Editing a nanobody against a bacterial DUF4145 domain-containing protein

The target, a bacterial DUF4145 domain-containing protein: MISNPTIILSLRQQWAVVTRFCSNSHSQYMSSCGSFINETPPESFFNLPLLLAYGVLDQVLEELVEQGTVPKPSGKPSLGTRMIASCGVIPWKDYDCVDNGRGERNDLAHEGKLLDREACFRFISAVENELKAWHIL

The starting nanobody, numbered sequentially along the chain: EVQLVESGGGLVQTGDSLRLSCAASGSDFKDRSLAWFRQAPGKQRELVARVNKDGRTNYADFAKVRFTISRDTAKQTVYLQMSSLRPEDTAVYYCAVFQGRDIYWGQGTQVTVSS

Here is the predicted structure of the unmutated complex.
């Protein structure tokens, strides 16, 4: 879907960071008495890769607008206006889920409203599924 | 089977207000996002406004100030209140329901804004 292979490479490198954050679901180490100790990140840790995932999505939609695949929004460009312009123009697997997550990301960024781990993974997975379907990942 | 019926369209003058309604039948939509799209002659269908199950709304830039989407869960109805209408708002307006990965469409209602 994106024509420029240099941009695809950059987007894939950024997504590798998202994946690395998401794979930090726990750390395991041995206590002095030989027992294994598991330490999990706080529930709120995964809000960081959520922000990055939506940043990658924004760059994807910006490139689709630049190459003419998605119409240029008439107003101030944002992730929200690019998503609206793309709806019904490019194939979304689950536009509704991704757009709900965009709203939660905005609340996080502007109001500090943290999502739990399950919600973060749900939205990150929804974005990932779109990027895979569009052959970016 | 989901059926969506739009109403409230018509011919109005620049500056007028108009309220579109869309009634849903066949399935309970309380847990789904509802939307309005529009399509002007010779143009692609575009999203106007969306409301999710929790009442969060999202608007196209042209609609943010002048249009309001709302829902009545008890009546299984979504509304689009349009104010300060302009000739460029002339289009067929479609009601839509997001159901998983699918979008279900109504047949549309014509809105015509004369100068």
């Amino acid at each position: 879907m994106i024509s420029n292979p240099t941009i695809i490479l950059s987007l894939r490198q950024q997504w590798a960071v998202v994946t690395r954050f998401c794979s930090n679901s726990h750390s395991q180490y041995m206590s002095s008495c030989g027992s294994f100790i598991n330490e999990t990140p706080p529930e709120s840790f995964f809000n960081l890769p959520l922000l990055l995932a939506y940043g990658v999505l924004d760059q994807v939609l910006e490139e689709l607008v630049e190459q003419g695949t998605v119409p240029k929004p008439s107003g101030k460009p944002s992730l929200g206006t690019r998503m609206i312009a793309s709806c019904g123009v490019i194939p979304w697997k689950d536009y509704d889920c991704v757009d709900n997550g965009r709203g939660e990301r905005n609340d996080l960024a502007h109001e500090g409203k943290l999502l739990d781990r399950e919600a973060c993974f749900r939205f990150i997975s929804a974005v990932e599924n779109e990027l895979k379907a569009w052959h970016i990942l | 089977e989901v059926q969506l019926v739009e109403s409230g369209g018509g011919l109005v003058q620049t500056g007028d207000s108009l309220r579109l309604s869309c009634a849903a039948s066949g399935s309970d939509f309380k847990d789904r996002s509802l939307a309005w799209f529009r399509q002007a002659p010779g143009k692609q269908r575009e999203l106007v406004a969306r409301v999710n199950k929790d009442g969060r709304t999202n608007y196209a830039d042209f609609a943010k100030v002048r249009f309001t989407i709302s829902r009545d869960t008890a009546k299984q109805t979504v509304y689009l209140q349009m104010s300060s209408l302009r000739p460029e708002d002339t289009a067929v307006y479609y009601c839509a329901v997001f159901q998983g990965r699918d979008i279900y469409w109504g047949q549309g209602t014509q809105v015509t804004v004369s100068s």

All structures and binding effects here are computed predictions, not measurements.

Following N58Y, the complex shows severely impaired predicted binding. In the starting design, which is our template, N58 of CDR2 rests against the target's I84 and hydrogen-bonds to its D99 and R102. With tyrosine there is no reliable pose, probably because the ring cannot fit where the small amide makes those bonds. We keep N58.

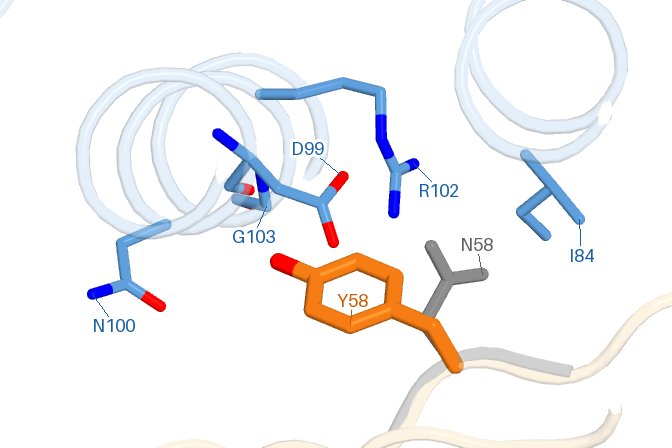
N58Y laid onto the earlier pose, with the old side chain gray, the new one orange, and target residues I84, D99, N100, R102 and G103 blue. Dashes in these pictures mark polar contacts in a single prediction; only those that persist from model to model count as bonds in the text.

If I had to sum up the prediction for R50N+R56N, it'd be much worse. Both CDR2 arginines face acidic residues: R50 forms salt bridges with the target's D96 and D99, and R56 with its E104 and D107. The shorter, neutral asparagines yield no convincing complex. Lost charge pairing is the likely cause, though I can't divide the blame.

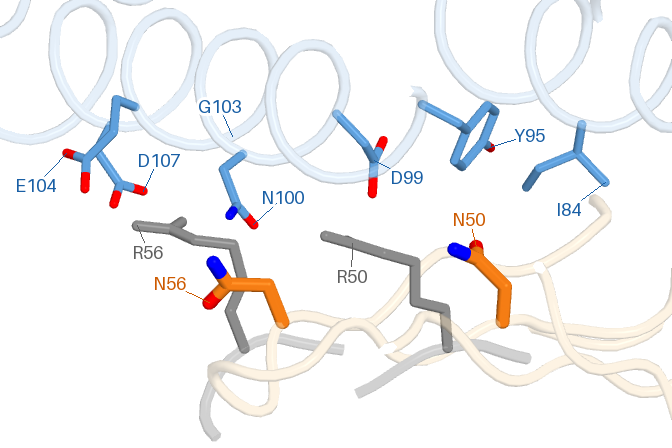
R50N+R56N, with target residues I84, Y95, D99, N100, G103, E104 and D107.

Following R56K+I103T, the nanobody is predicted to bind more strongly. The pose shifts, and where R56 reached the target's E104 and D107, K56 makes a salt bridge with its D99 and a hydrogen bond to its N100. The binder's F37, R50 and N52 gain packing against target G88, Y95 and D96, respectively, while R50 gives up some contacts with D96 and D99. Position 103 in CDR3 has no lasting contact before or after, so lysine is the tempting explanation, but neither edit is tested alone. Both enter the template.

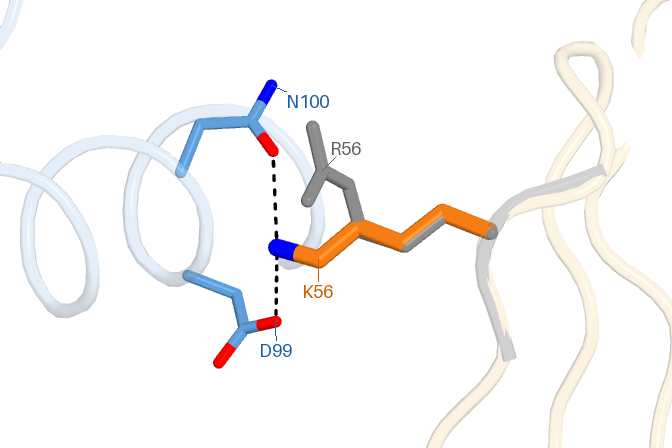
R56K, with the old binder laid onto the new pose beside target D99 and N100.

On this template, the R101P variant shows far poorer predicted binding. R101 in CDR3 lies against the target's P91 and K93, and with proline the binder can't be placed with confidence. Proline removes the charge and restricts the backbone, which may not suit the loop in this setting. The template stands.

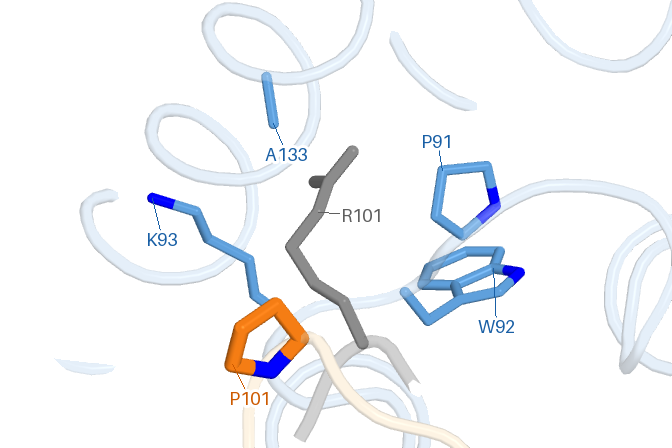
R101P, with target residues P91, W92, K93 and A133.

Following S33E, modelled binding is badly impaired. S33 in CDR1 hydrogen-bonds to the target's D96, whereas the glutamate design has no well-defined pose. I suspect that a longer, negatively charged side chain both crowds and repels the aspartate. Serine stays.

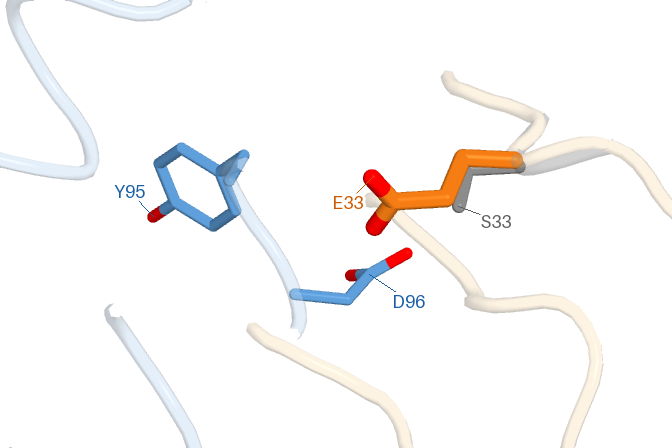
S33E laid onto the earlier pose, beside target Y95 and D96.

In short, the prediction for Y59P is far worse. Y59 in CDR2 only grazes the target's I84, so that contact hardly explains the loss of a credible pose. More plausibly, proline distorts the backbone next to the binder's N58. The edit is dropped.

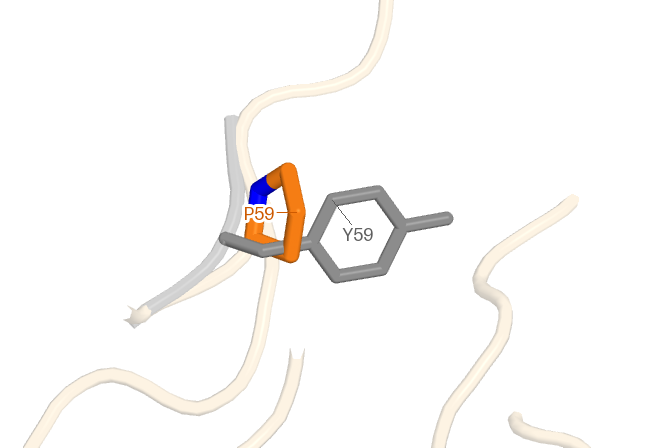
Y59P laid onto the earlier pose, with no target residue near enough to draw.

Following K56H, the nanobody is expected to bind much more weakly. Lysine engages the target's D99 and N100, while histidine leaves the binding geometry unresolved. Arginine and lysine both support a complex here, which suggests a need for reach and positive charge that the shorter, mostly neutral histidine can't meet. We keep K56.

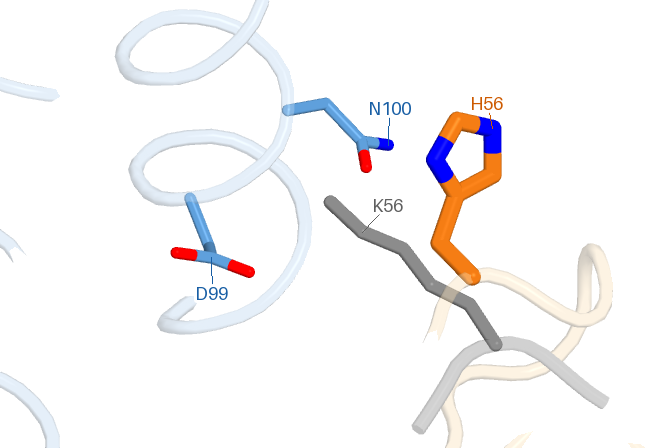
K56H, with target residues D99 and N100.

The S33I+G100N variant shows much poorer computed binding, with no dependable pose. Isoleucine lacks the hydroxyl that S33 offers the target's D96. In CDR3, asparagine adds a side chain where G100 just brushes the target's W92 and K93. Either edit could be responsible, and neither is kept.

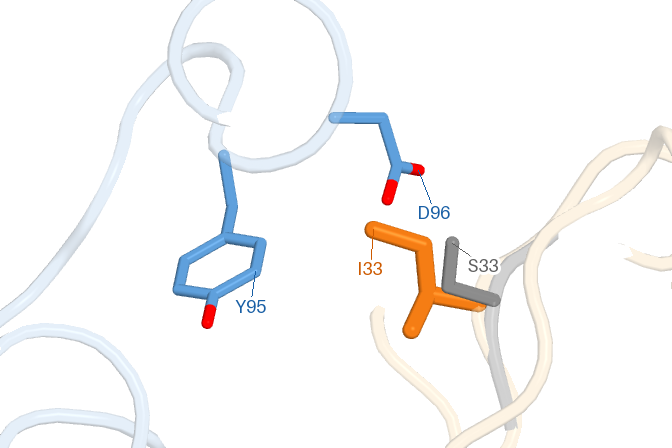
S33I laid onto the earlier pose, beside target Y95 and D96.

Following R32Y, the complex shows improved predicted binding. Neither arginine nor tyrosine at this CDR1 position touches the target consistently. The new contact lies elsewhere, between F98 of CDR3 and the target's G88. Tyrosine may influence how the loops sit, but the contacts don't establish why it helps. R32Y joins the template.

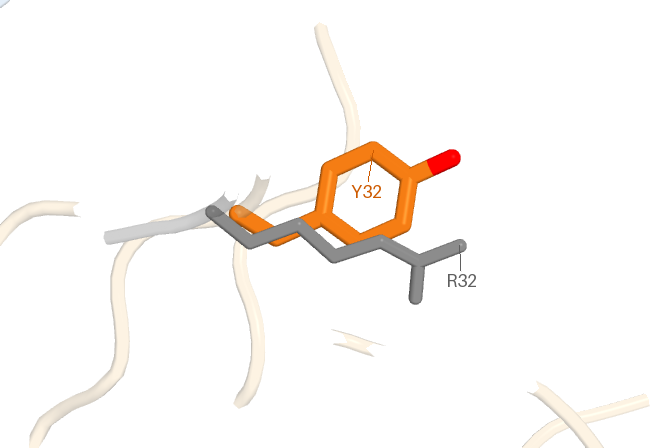
R32Y, with no target residue near enough to draw.

If I had to sum up the prediction for R101P on this new template in a word, it'd be better. Proline keeps the packing against the target's P91 and loses that against its K93, while the binder's F98 comes off target G88. Those losses don't explain a gain. What matters is that this design differs from the earlier R101P design only by R32Y, so proline's effect depends on position 32, perhaps through the way CDR1 supports CDR3. R101P is carried forward.

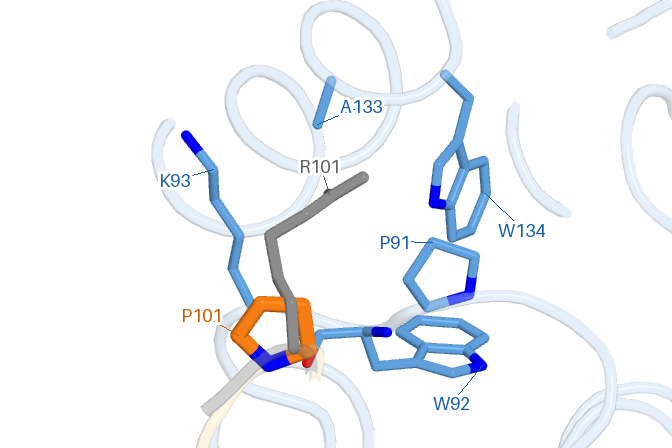
R101P, with target residues P91, W92, K93, A133 and W134.

Following S33N+G100R, the nanobody is predicted to bind far more weakly, and its placement becomes uncertain. Asparagine can hydrogen-bond, but may be too large to replace serine against the target's D96. Arginine at binder position 100 brings bulk and positive charge near the target's W92 and K93. I can't separate the effects, and the template stays as it is.

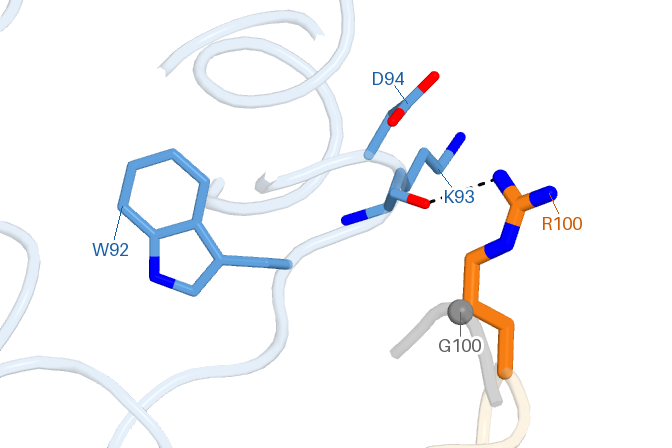
G100R, with target residues W92, K93 and D94.

The D102T variant shows essentially unchanged predicted binding. This CDR3 position makes no persistent target contact as either aspartate or threonine, so its charge seems to matter little. The template retains D102.

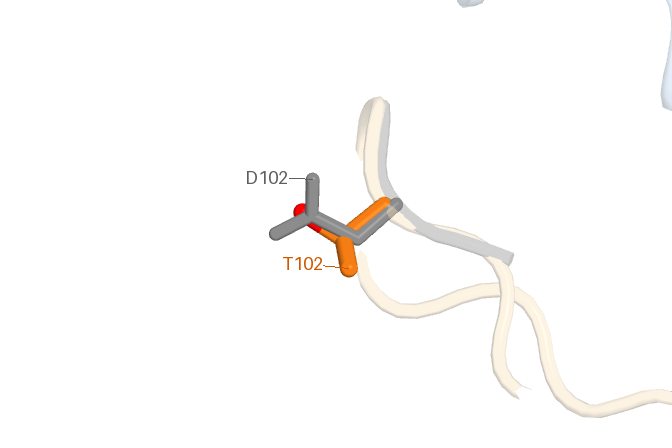
D102T, with no target residue near enough to draw.

Following N58Q+P101Y, computed binding is sharply impaired. Q58 preserves the hydrogen bond to the target's D99 and adds packing and a hydrogen bond with its Y95. Y101 spreads beyond target P91 onto W92, K93 and A133. The extra contacts don't account for the result. The larger side chains may bring strain, or the loop may miss proline's rigidity. Neither edit is kept.

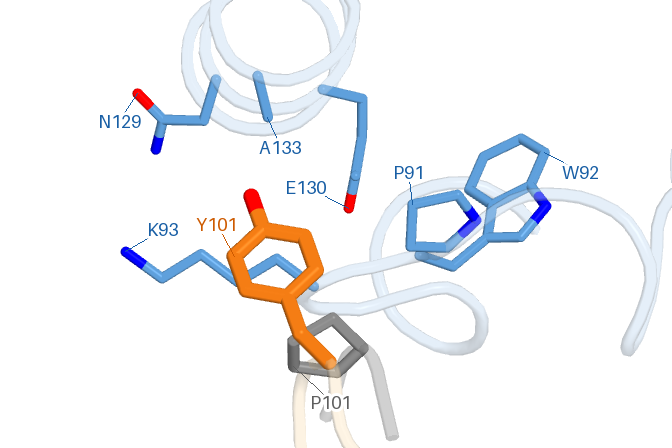
P101Y, with target residues P91, W92, K93, N129, E130 and A133.

Put briefly, the prediction for N52D is much worse. N52 in CDR2 sits against the target's D96, and aspartate stays there, now setting one negative charge beside another. Since the two side chains have nearly the same shape, repulsion is the natural inference. N52 remains.

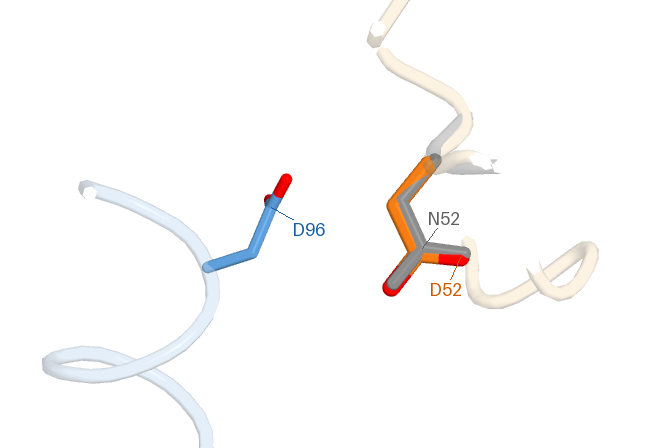
N52D, with target residue D96.

Following R50S+G100E, the nanobody is expected to bind far more weakly, and no trustworthy pose emerges. R50 lies along the target's Y95 and forms a salt bridge with its D96, roles that a small, neutral serine is unlikely to fill. Glutamate might seem suited to the nearby target K93, but it also removes glycine's flexibility from CDR3. Either edit could do the damage, and both are discarded.

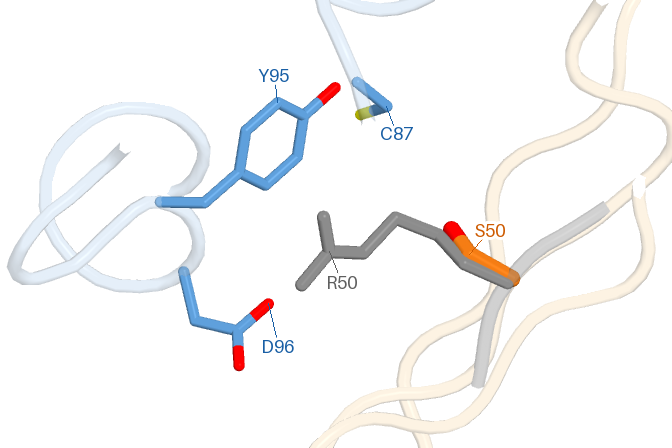
R50S laid onto the earlier pose, beside target C87, Y95 and D96.

The best design overall is R32Y+R56K+R101P+I103T, with a confidently modelled interface and far better predicted binding than the start. Its sequence is: EVQLVESGGGLVQTGDSLRLSCAASGSDFKDYSLAWFRQAPGKQRELVARVNKDGKTNYADFAKVRFTISRDTAKQTVYLQMSSLRPEDTAVYYCAVFQGPDTYWGQGTQVTVSS

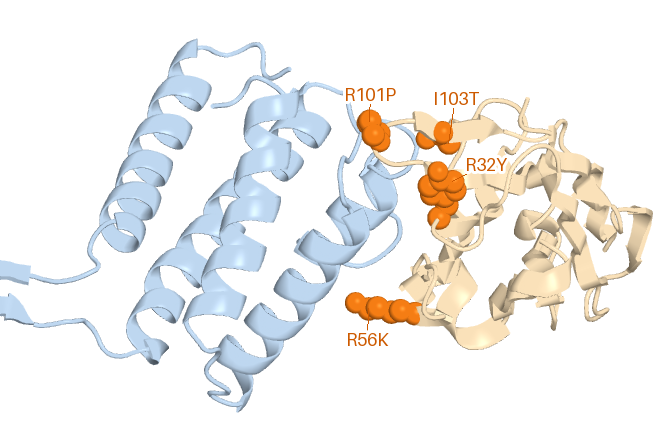
The final complex, with the target pale blue, the binder pale orange, and the side chains that differ from the start as orange spheres.

The predictions favor a binder that meets the target's helical patch of D96, D99 and N100 with positive charges and compact, neutral polar groups. On the binder, that means arginine at 50, a long cation at 56 (lysine in the best design, alongside T103), a small hydroxyl at 33, and asparagines at 52 and 58. Around this center, the hydrophobic framework residues F37, L47 and W105 cover the target's I84, C87 and G88, and the binder's D61 touches target G75, although no edit tests these positions. Proline at binder position 101 suits the target's P91, but is favored only with Y32 in place.

The predictions argue against acidic side chains beside the target's D96 and, on the binder, against histidine at 56, tyrosine at 58 and proline at 59. I would also keep the binder's G100, bearing in mind that it is never edited alone. A larger side chain that simply touches more of the target is no assurance of better predicted binding.